User: A valine at the very end of the target sequence sits between the VH and VL of this antibody Fv. The target is a Roadblock/LAMTOR2 domain-containing protein from Verrucomicrobiota.

Target: MRTPLQVALDTDEKLDAKGVVALVNKIPGVKACSILFGDGLSLAGGLPAELDTDGICAMAPSLIQRVENHLVDTKLGLLRGMTLSCMKGAITFYMHENLCLAALHGDLDLPGETRDKLSRVVHELSRKYSHPV

Starting design: VH: EVQLVQSGAEVKKPGSSVKVSCKASGYTSTYSDSNWVRQAPGQGLEWMGEIDLYYGETFYAQKFQGRVTITADKSTSTAYMELSSLRSEDTAVYYCARVNIPGIFGPRRFYWGQGTTVTVSS VL: DIQMTQSPSSLSASVGDRVTITCRISENDDDPYAWYQQKPGKAPKLLIYAINRLEDGVPSRFSGSGSGTDFTLTISSLQPEDFATYYCQHWDDDVVTFGQGTKLEIK

Folding the sequences together gives this model.
Amino acid sequence: MRTPLQVALDTDEKLDAKGVVALVNKIPGVKACSILFGDGLSLAGGLPAELDTDGICAMAPSLIQRVENHLVDTKLGLLRGMTLSCMKGAITFYMHENLCLAALHGDLDLPGETRDKLSRVVHELSRKYSHPV
Amino acid sequence: EVQLVQSGAEVKKPGSSVKVSCKASGYTSTYSDSNWVRQAPGQGLEWMGEIDLYYGETFYAQKFQGRVTITADKSTSTAYMELSSLRSEDTAVYYCARVNIPGIFGPRRFYWGQGTTVTVSS
Amino acid sequence: DIQMTQSPSSLSASVGDRVTITCRISENDDDPYAWYQQKPGKAPKLLIYAINRLEDGVPSRFSGSGSGTDFTLTISSLQPEDFATYYCQHWDDDVVTFGQGTKLEIK
Repeated sequence: MRTPLQVALDTDEKLDAKGVVALVNKIPGVKACSILFGDGLSLAGGLPAELDTDGICAMAPSLIQRVENHLVDTKLGLLRGMTLSCMKGAITFYMHENLCLAALHGDLDLPGETRDKLSRVVHELSRKYSHPV
Repeated sequence: EVQLVQSGAEVKKPGSSVKVSCKASGYTSTYSDSNWVRQAPGQGLEWMGEIDLYYGETFYAQKFQGRVTITADKSTSTAYMELSSLRSEDTAVYYCARVNIPGIFGPRRFYWGQGTTVTVSS
Repeated sequence: DIQMTQSPSSLSASVGDRVTITCRISENDDDPYAWYQQKPGKAPKLLIYAINRLEDGVPSRFSGSGSGTDFTLTISSLQPEDFATYYCQHWDDDVVTFGQGTKLEIK
């Protein structure tokens, strides 16, 4: 029987964080992904070198927290995703608890089905890597 | 400050069931999951299973599949573990362990209950 | 079916010593490990999660490392309060397995 992570990624393969990155990178529209802890340390994957991923990884957690702090009054609930749309592409962050998945994609938004899939993926990775039992 | 308070010690006969509760006191956050671990006298730790409170999904160790049921009541911040068809080798201290990560990138908090001694004897 | 072996089963050491405890699995993956300390009559205490991340409030003399099939807990300079039993823990396909334990005794 498939684990929830295997269901989300439609696979029978046993998945570690590297395996998750490999499957996420195959999703139509996704060019690369990186999975980070909330302190900016990498769990798996990476964005292309020409993007200077060290700077993005260092900044993203604090940026996400600042946005969340201003959303608390809106009654929309916890921030689950954030898209930075740029001239030559976009980066969308999906976060749950202490993990963040950063997906590099084109300048169009990822489809709702992909958003739901990646949200479930980051939830399951958080359970696996941030919950010791 | 959060404490996990478990129900009291129990003495049970073989073939019966036990249900142990684990209540989070000092309220604030919804816990992300609730785990159950037991330790027989003089033995090591043994994971029994967990419940993911966000999706309501349960995961059990193969050894306990079919005998263990883990549930939670979010309104009372209480998790439960029920073990059926008890035998003498089920005599152990039963611990709940719960994770709380408040909000996005909040500090991770991991708590253990005080343990519940279950003795199975004829 | 993952077989997990923790070694040594017991260890005697002096205050100030560097101590290493090892946990090995039969099949490799990049699944997370955790390390716990347990003193008699008490619930376990988490030391290390996700292989090498230190739990808040745990002294920096504790560290975790490893990859593949071998994972280690290191205490860089043993203190008297470190006398306890230590357990590794592995996560595989939503199933948690504990090692058999290492009893650390002060010489």

What surrounds that valine?

Advisor: Val133 ends a tail that includes His131 and Pro132. Before it comes a charged helix bearing Arg120, His123, Glu124, Arg127 and Lys128. Numbering is sequential along each chain, and residues without a VH or VL label are the target's. All structures and binding outcomes here are computed, not measured in an assay.

User: With VH Y55R + VL Y49S, would the binder hold on more firmly?

Advisor: No, far less firmly, the predictions say. VH Tyr55 lies against Arg120 and His123, while VL Tyr49 grazes Asn98, Tyr129 and Pro132. The variant has no reliable pose, so repulsion between VH Arg55 and Arg120 is only a possible cause.

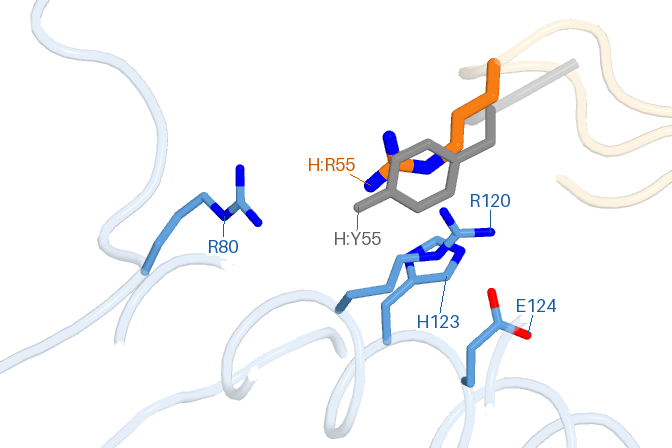
VH Y55R laid onto the earlier pose near Arg120 and His123, with the old side chain gray, the new orange and target residues blue. Each close-up shows one of several predicted models, with close polar atoms joined by dashes; the description keeps to bonds found in a majority of the models.

User: How is binding affected by VL Y49D + D94E?

Advisor: Negatively, in the model. VL Asp49 finds no lasting partner. VL Glu94 still touches Thr3 but loses the aspartate's salt bridge to Arg127, suggesting that side-chain length matters alongside charge.

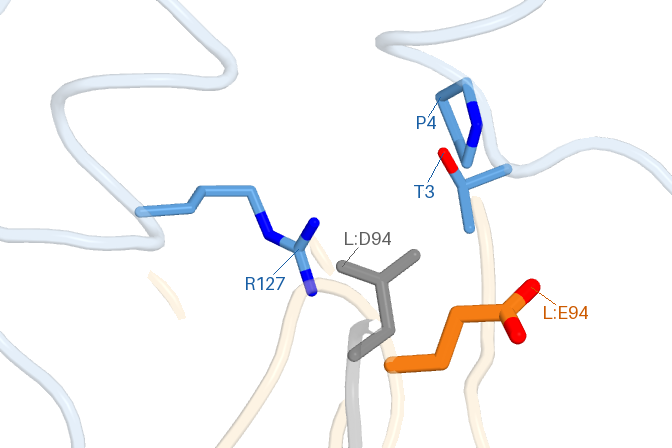
VL D94E with Thr3, Pro4 and Arg127.

User: Does VH V99L + VL W91S weaken the hold?

Advisor: No, the predicted hold becomes firmer, making this the current lead. VH Leu99 keeps the valine's contact with His131. VL Trp91 leans on Arg127 and Lys128, whereas the small VL Ser91 hydrogen-bonds to the Pro132 backbone. VH Asp52 also gains a salt bridge to Arg127. Removing the bulky ring may let the tail settle, though neither swap is tested alone.

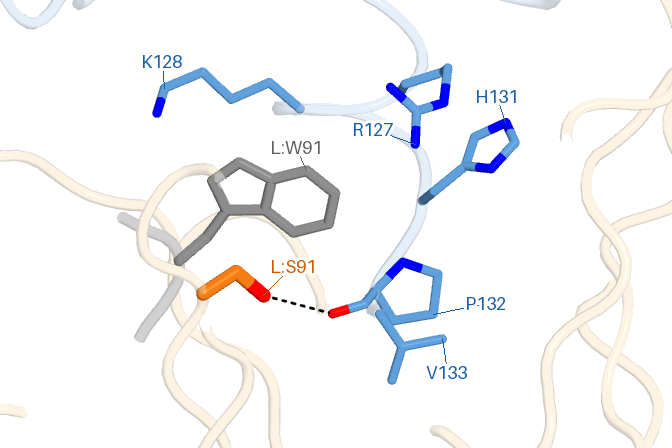
VL W91S with Arg127, Lys128 and Pro132.

User: Consider VH Y54D + VL P32R. Does it raise, lower or preserve binding?

Advisor: It lowers predicted binding. VH Asp54 hydrogen-bonds to His123 but gives up the tyrosine's bond to Arg80. VL Pro32 rests on Lys128 and Tyr129; its replacement puts a positive charge beside Lys128, and VL Asp31 loses its salt bridges to Lys14 and Lys128. Repulsion is a plausible cause.

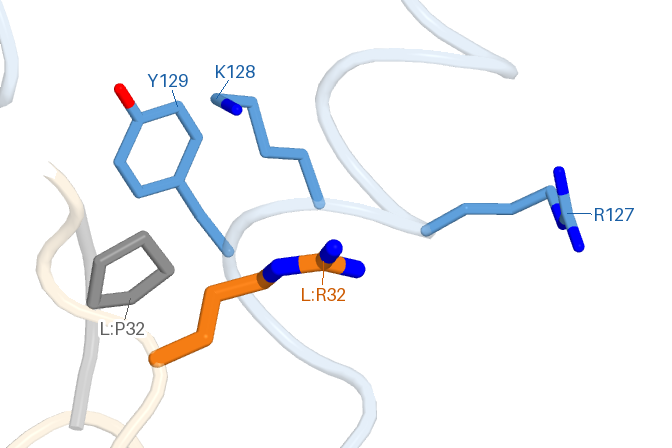
VL P32R with Arg127, Lys128 and Tyr129.

User: Should VH G103P + F105Y be avoided?

Advisor: Yes, computed binding drops. VH Phe105 fills a largely hydrophobic pocket involving Pro61, Ile64, Met95 and Leu99. In the variant the pose shifts: VH Tyr105 only brushes Arg66, and VH Pro103 meets Asn69. The pocket may reject a hydroxyl, or proline may restrict the CDR-H3 loop.

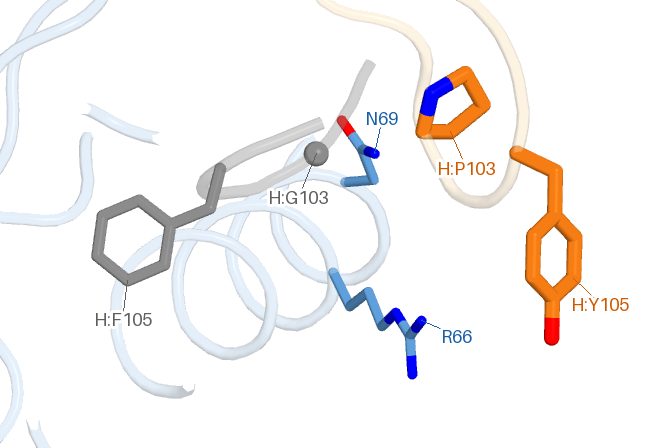
VH G103P + F105Y near Arg66 and Asn69, with the old binder laid onto the new pose.

User: Is binding lost with VH D52N + VL A34S?

Advisor: Yes, predicted binding declines. VH Asn52 keeps the hydrogen bond to His123 and escapes the like charge of Glu124, but cannot form a salt bridge with Arg127. VL Ser34 touches Pro132 as alanine does. The lost bridge may be the cost, or the added polarity beside Pro132.

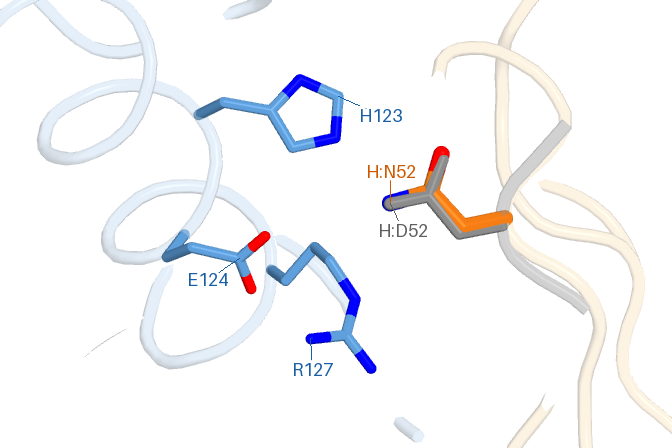
VH D52N with His123, Glu124 and Arg127.

User: Would VH L99E + VL A50M give a firmer hold?

Advisor: No, a far weaker one is predicted. VH Glu99 adds a hydrogen bond to His131 but sits near Glu97, where the leucine brings no charge. VL Met50 turns a glancing contact with Phe37 and Tyr129 into real packing. Repulsion from Glu97 could outweigh these gains, and VH Asp52 also loses its bridge to Arg127.

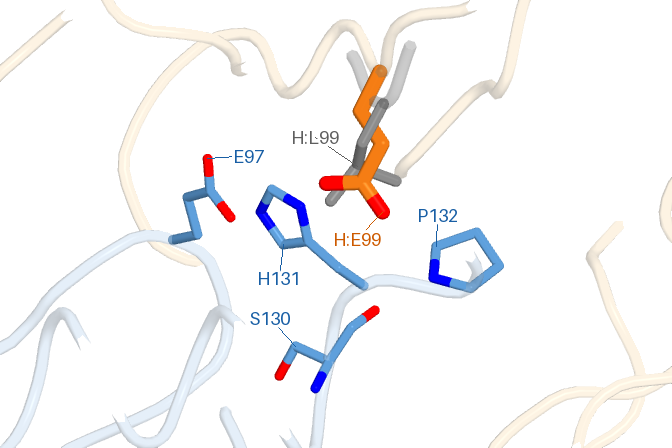
VH L99E with Glu97 and His131.

User: What does VH D52Y + F59M do to binding?

Advisor: It hurts, by the prediction. VH Tyr52 bonds to His96 and lies against His123 and Arg127, but the salt bridge is gone. VH Met59 hardly reaches Arg127 and leaves Pro4, both of which phenylalanine covers. Arg127 thus loses an acid and a neighboring ring, and either may matter.

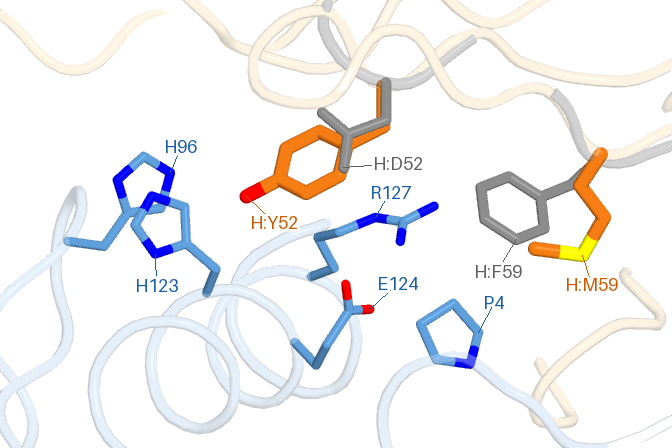
VH D52Y + F59M with Pro4, His96, His123 and Arg127.

User: Does VH I101V + F110L reduce the hold?

Advisor: No, the modelled hold is about the same, and the current lead stays. VH Val101 keeps Glu97 but releases Asn98; VH Leu110 keeps Val133 but releases Pro132. Smaller hydrophobic side chains seem sufficient here.

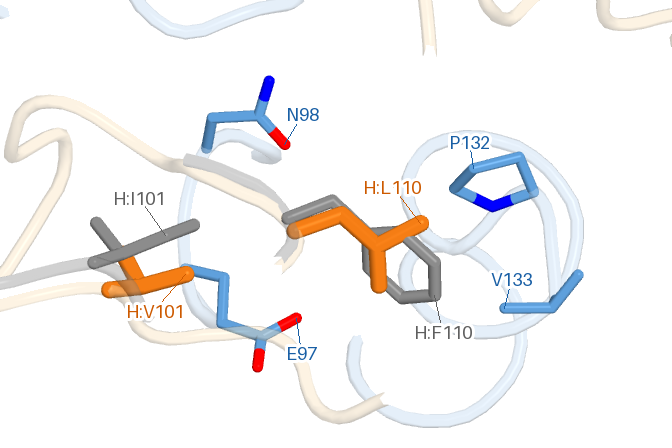
VH I101V + F110L with Glu97, Asn98, Pro132 and Val133.

User: Take VH F105L + F110Y. Does binding rise, fall or hold?

Advisor: It is predicted to fall. VH Tyr110 keeps Pro132 and Val133 and adds a hydrogen bond to His131. However, the pose shifts, and VH Leu105 has no stable contact in place of phenylalanine's pocket. Losing that anchor in this loop is a likely explanation.

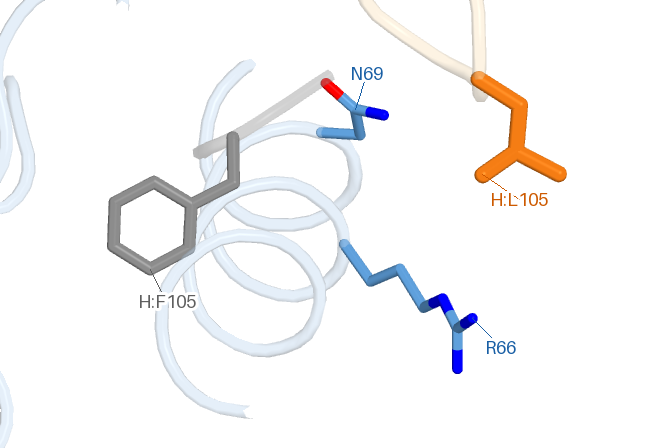
VH F105L near Arg66 and Asn69, with the old binder laid onto the new pose.

User: Is VH Y55H + VL Y49W one to avoid?

Advisor: Yes, expected binding drops. VH His55 retains the packing on Arg120 and His123 and adds a bond to Arg120. VL Trp49 keeps Ser130 and reaches Phe37, but forfeits the hydrogen bond that tyrosine makes to Asn98 in the current lead. That may matter, as may VH Asp52 losing its bridge to Arg127.

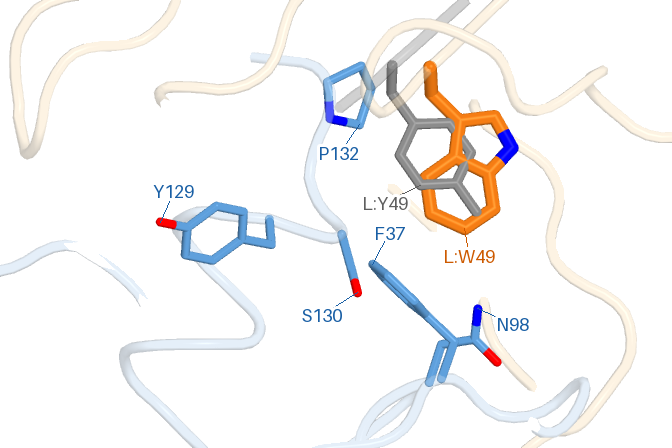
VL Y49W with Phe37, Asn98 and Ser130.

User: Is any binding lost with VH I104L + VL V96R?

Advisor: No, the model shows a gain, and this becomes the current lead. VH Leu104 trades packing on Glu68 and Met95 for Ile64, and its backbone bond moves from Gln65 to Glu68. VL Val96 simply touches Val133, whereas VL Arg96 hydrogen-bonds to the backbone of Arg127, His131 and Pro132. Arginine suits backbone carbonyls, which may offset both its nearness to Arg127's charge and the loss of the VH Asp52 bridge. The swaps' separate shares are unknown.

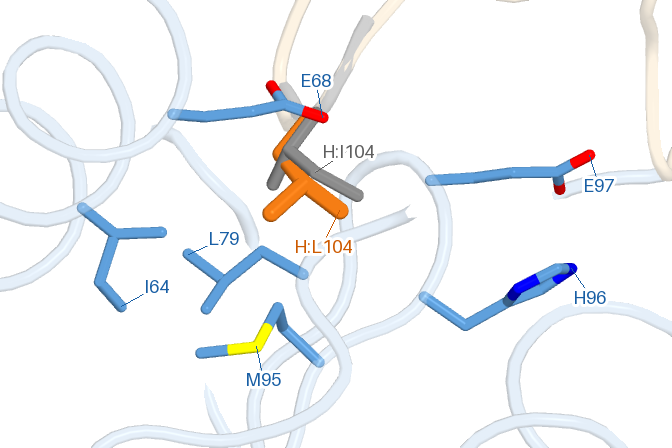
VH I104L with Ile64, Glu68 and Met95.

User: With VH F105L + VL D92S, would the binder grip more firmly?

Advisor: Yes, more firmly by prediction, and it takes over as the current lead. VH Leu105 keeps Pro61 and Gln65, leaves Gly38 and Ile64, and adds Ser62. VL Ser92, like the aspartate, scarcely meets the target. VH Leu104 now occupies the pocket that VH Phe105 fills at the start, which may explain why F105L fares differently than in the step with VH Ile104 beside it.

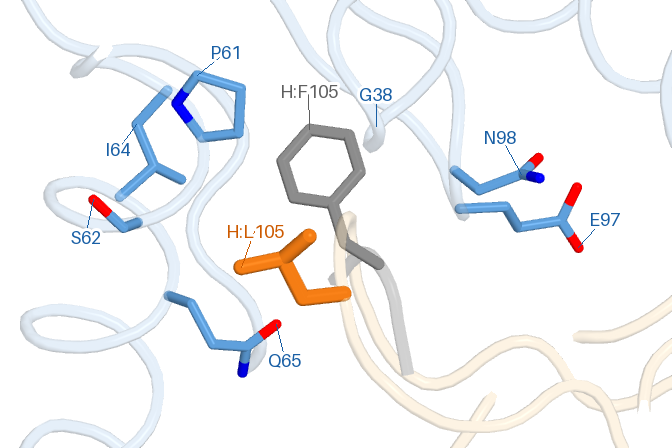
VH F105L with Pro61, Ser62, Ile64 and Gln65.

User: How does binding respond to VH T28S + Y54E?

Advisor: Hardly at all in the model, so the current lead stands. Neither residue at VH 28 engages the target steadily. VH Glu54 replaces tyrosine's hydrogen bond and packing at Arg80 with a salt bridge, and still contacts His123, apparently an even exchange.

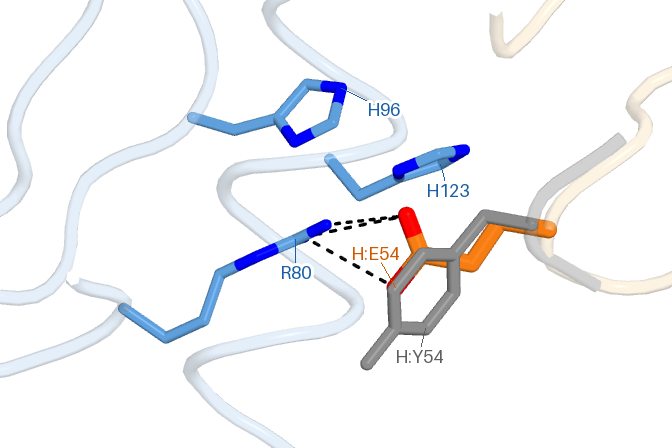
VH Y54E with Arg80, His96 and His123.

User: Does VH Y55F + VL R53P loosen the hold?

Advisor: Yes, the computed hold is reduced. VH Phe55 covers Arg120 and His123 as tyrosine does. VL Arg53 lies on Phe37 and pairs with Asp39, while VL Pro53 merely skims Leu41, making the proline the likelier cause.

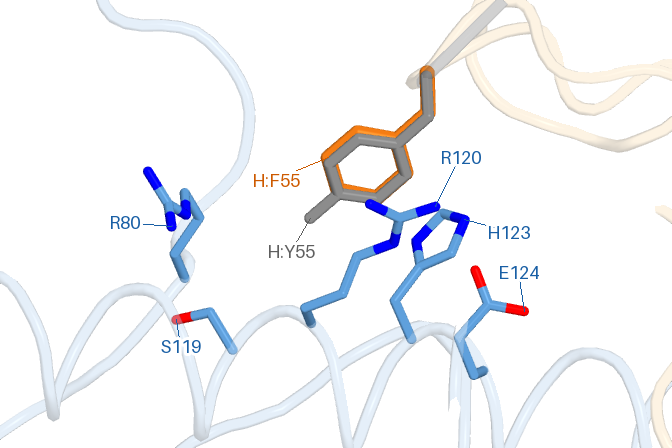
VH Y55F with Arg120 and His123.

User: Consider VH Y31D + I101V. Is binding raised, lowered or preserved?

Advisor: Preserved, as predicted, and the current lead is kept. VH Asp31 forms a salt bridge with Arg80 and touches Glu97's neighbor His96, where tyrosine has no steady partner. VH Val101 keeps Glu97 but drops Asn98 and Ser130, and VH Leu104 loses part of its pocket. Gains and losses may cancel.

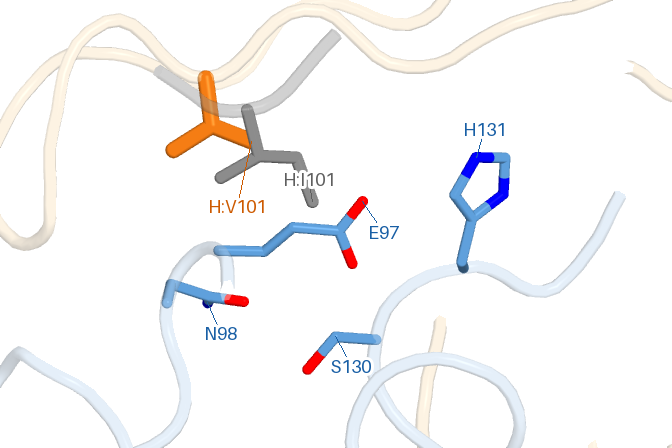
VH I101V with Glu97, Asn98 and Ser130.

User: Should VH N35S + VL D29S be avoided?

Advisor: Not necessarily; the prediction is neutral, and the current lead remains. VH Ser35 keeps asparagine's contact with Val133 and adds a bond to its backbone, but VL Gln89 loses packing on the tail. VL Ser29 gives up only a faint touch on Lys14.

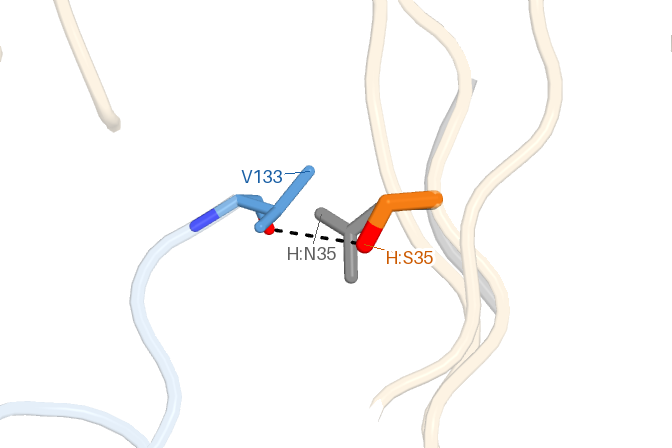
VH N35S with Val133.

User: Which design comes out best overall?

Advisor: The one carrying VH V99L + I104L + F105L and VL W91S + D92S + V96R. It is predicted to bind far better than the start, with a confidently modelled interface.

Final design: VH: EVQLVQSGAEVKKPGSSVKVSCKASGYTSTYSDSNWVRQAPGQGLEWMGEIDLYYGETFYAQKFQGRVTITADKSTSTAYMELSSLRSEDTAVYYCARLNIPGLLGPRRFYWGQGTTVTVSS VL: DIQMTQSPSSLSASVGDRVTITCRISENDDDPYAWYQQKPGKAPKLLIYAINRLEDGVPSRFSGSGSGTDFTLTISSLQPEDFATYYCQHSSDDVRTFGQGTKLEIK

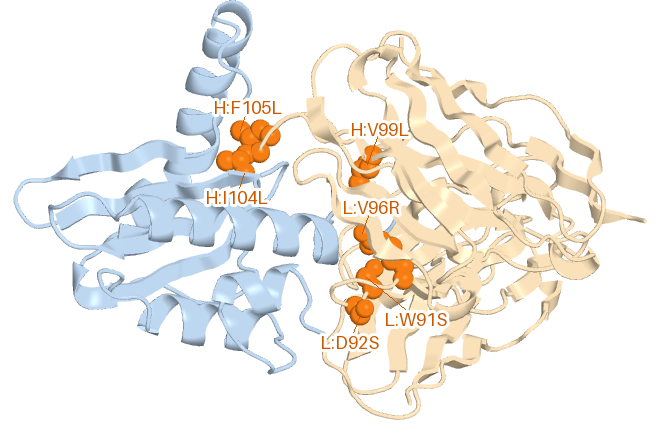
The whole final complex, with the target pale blue, the binder pale orange and the changed side chains as orange spheres.

User: So what does this target want from a binder?

Advisor: The predictions favor a hydrophobic side chain in the pocket around Ile64, Met95 and Leu99, supplied by VH Leu104 with VH Leu105 alongside. At the tail, they favor nonpolar packing from VH Leu99 and Phe110, a small residue at VL 91, and backbone hydrogen bonds from VL Arg96, Gln89 and Tyr36.

Along the charged helix, they favor acids at VH 50, 52 and 57 and VL 31, and rings at VH 55 and 59. VL Tyr49 and Arg53 are worth keeping for Asn98 and Asp39. VH 31, 35, 54 and 101 tolerate the alternatives in the neutral steps.

They disfavor an acid at VH 99, arginine at VH 55 or VL 32, and loop changes that leave the pocket empty. Because the swaps come in pairs, each single-position preference remains an inference.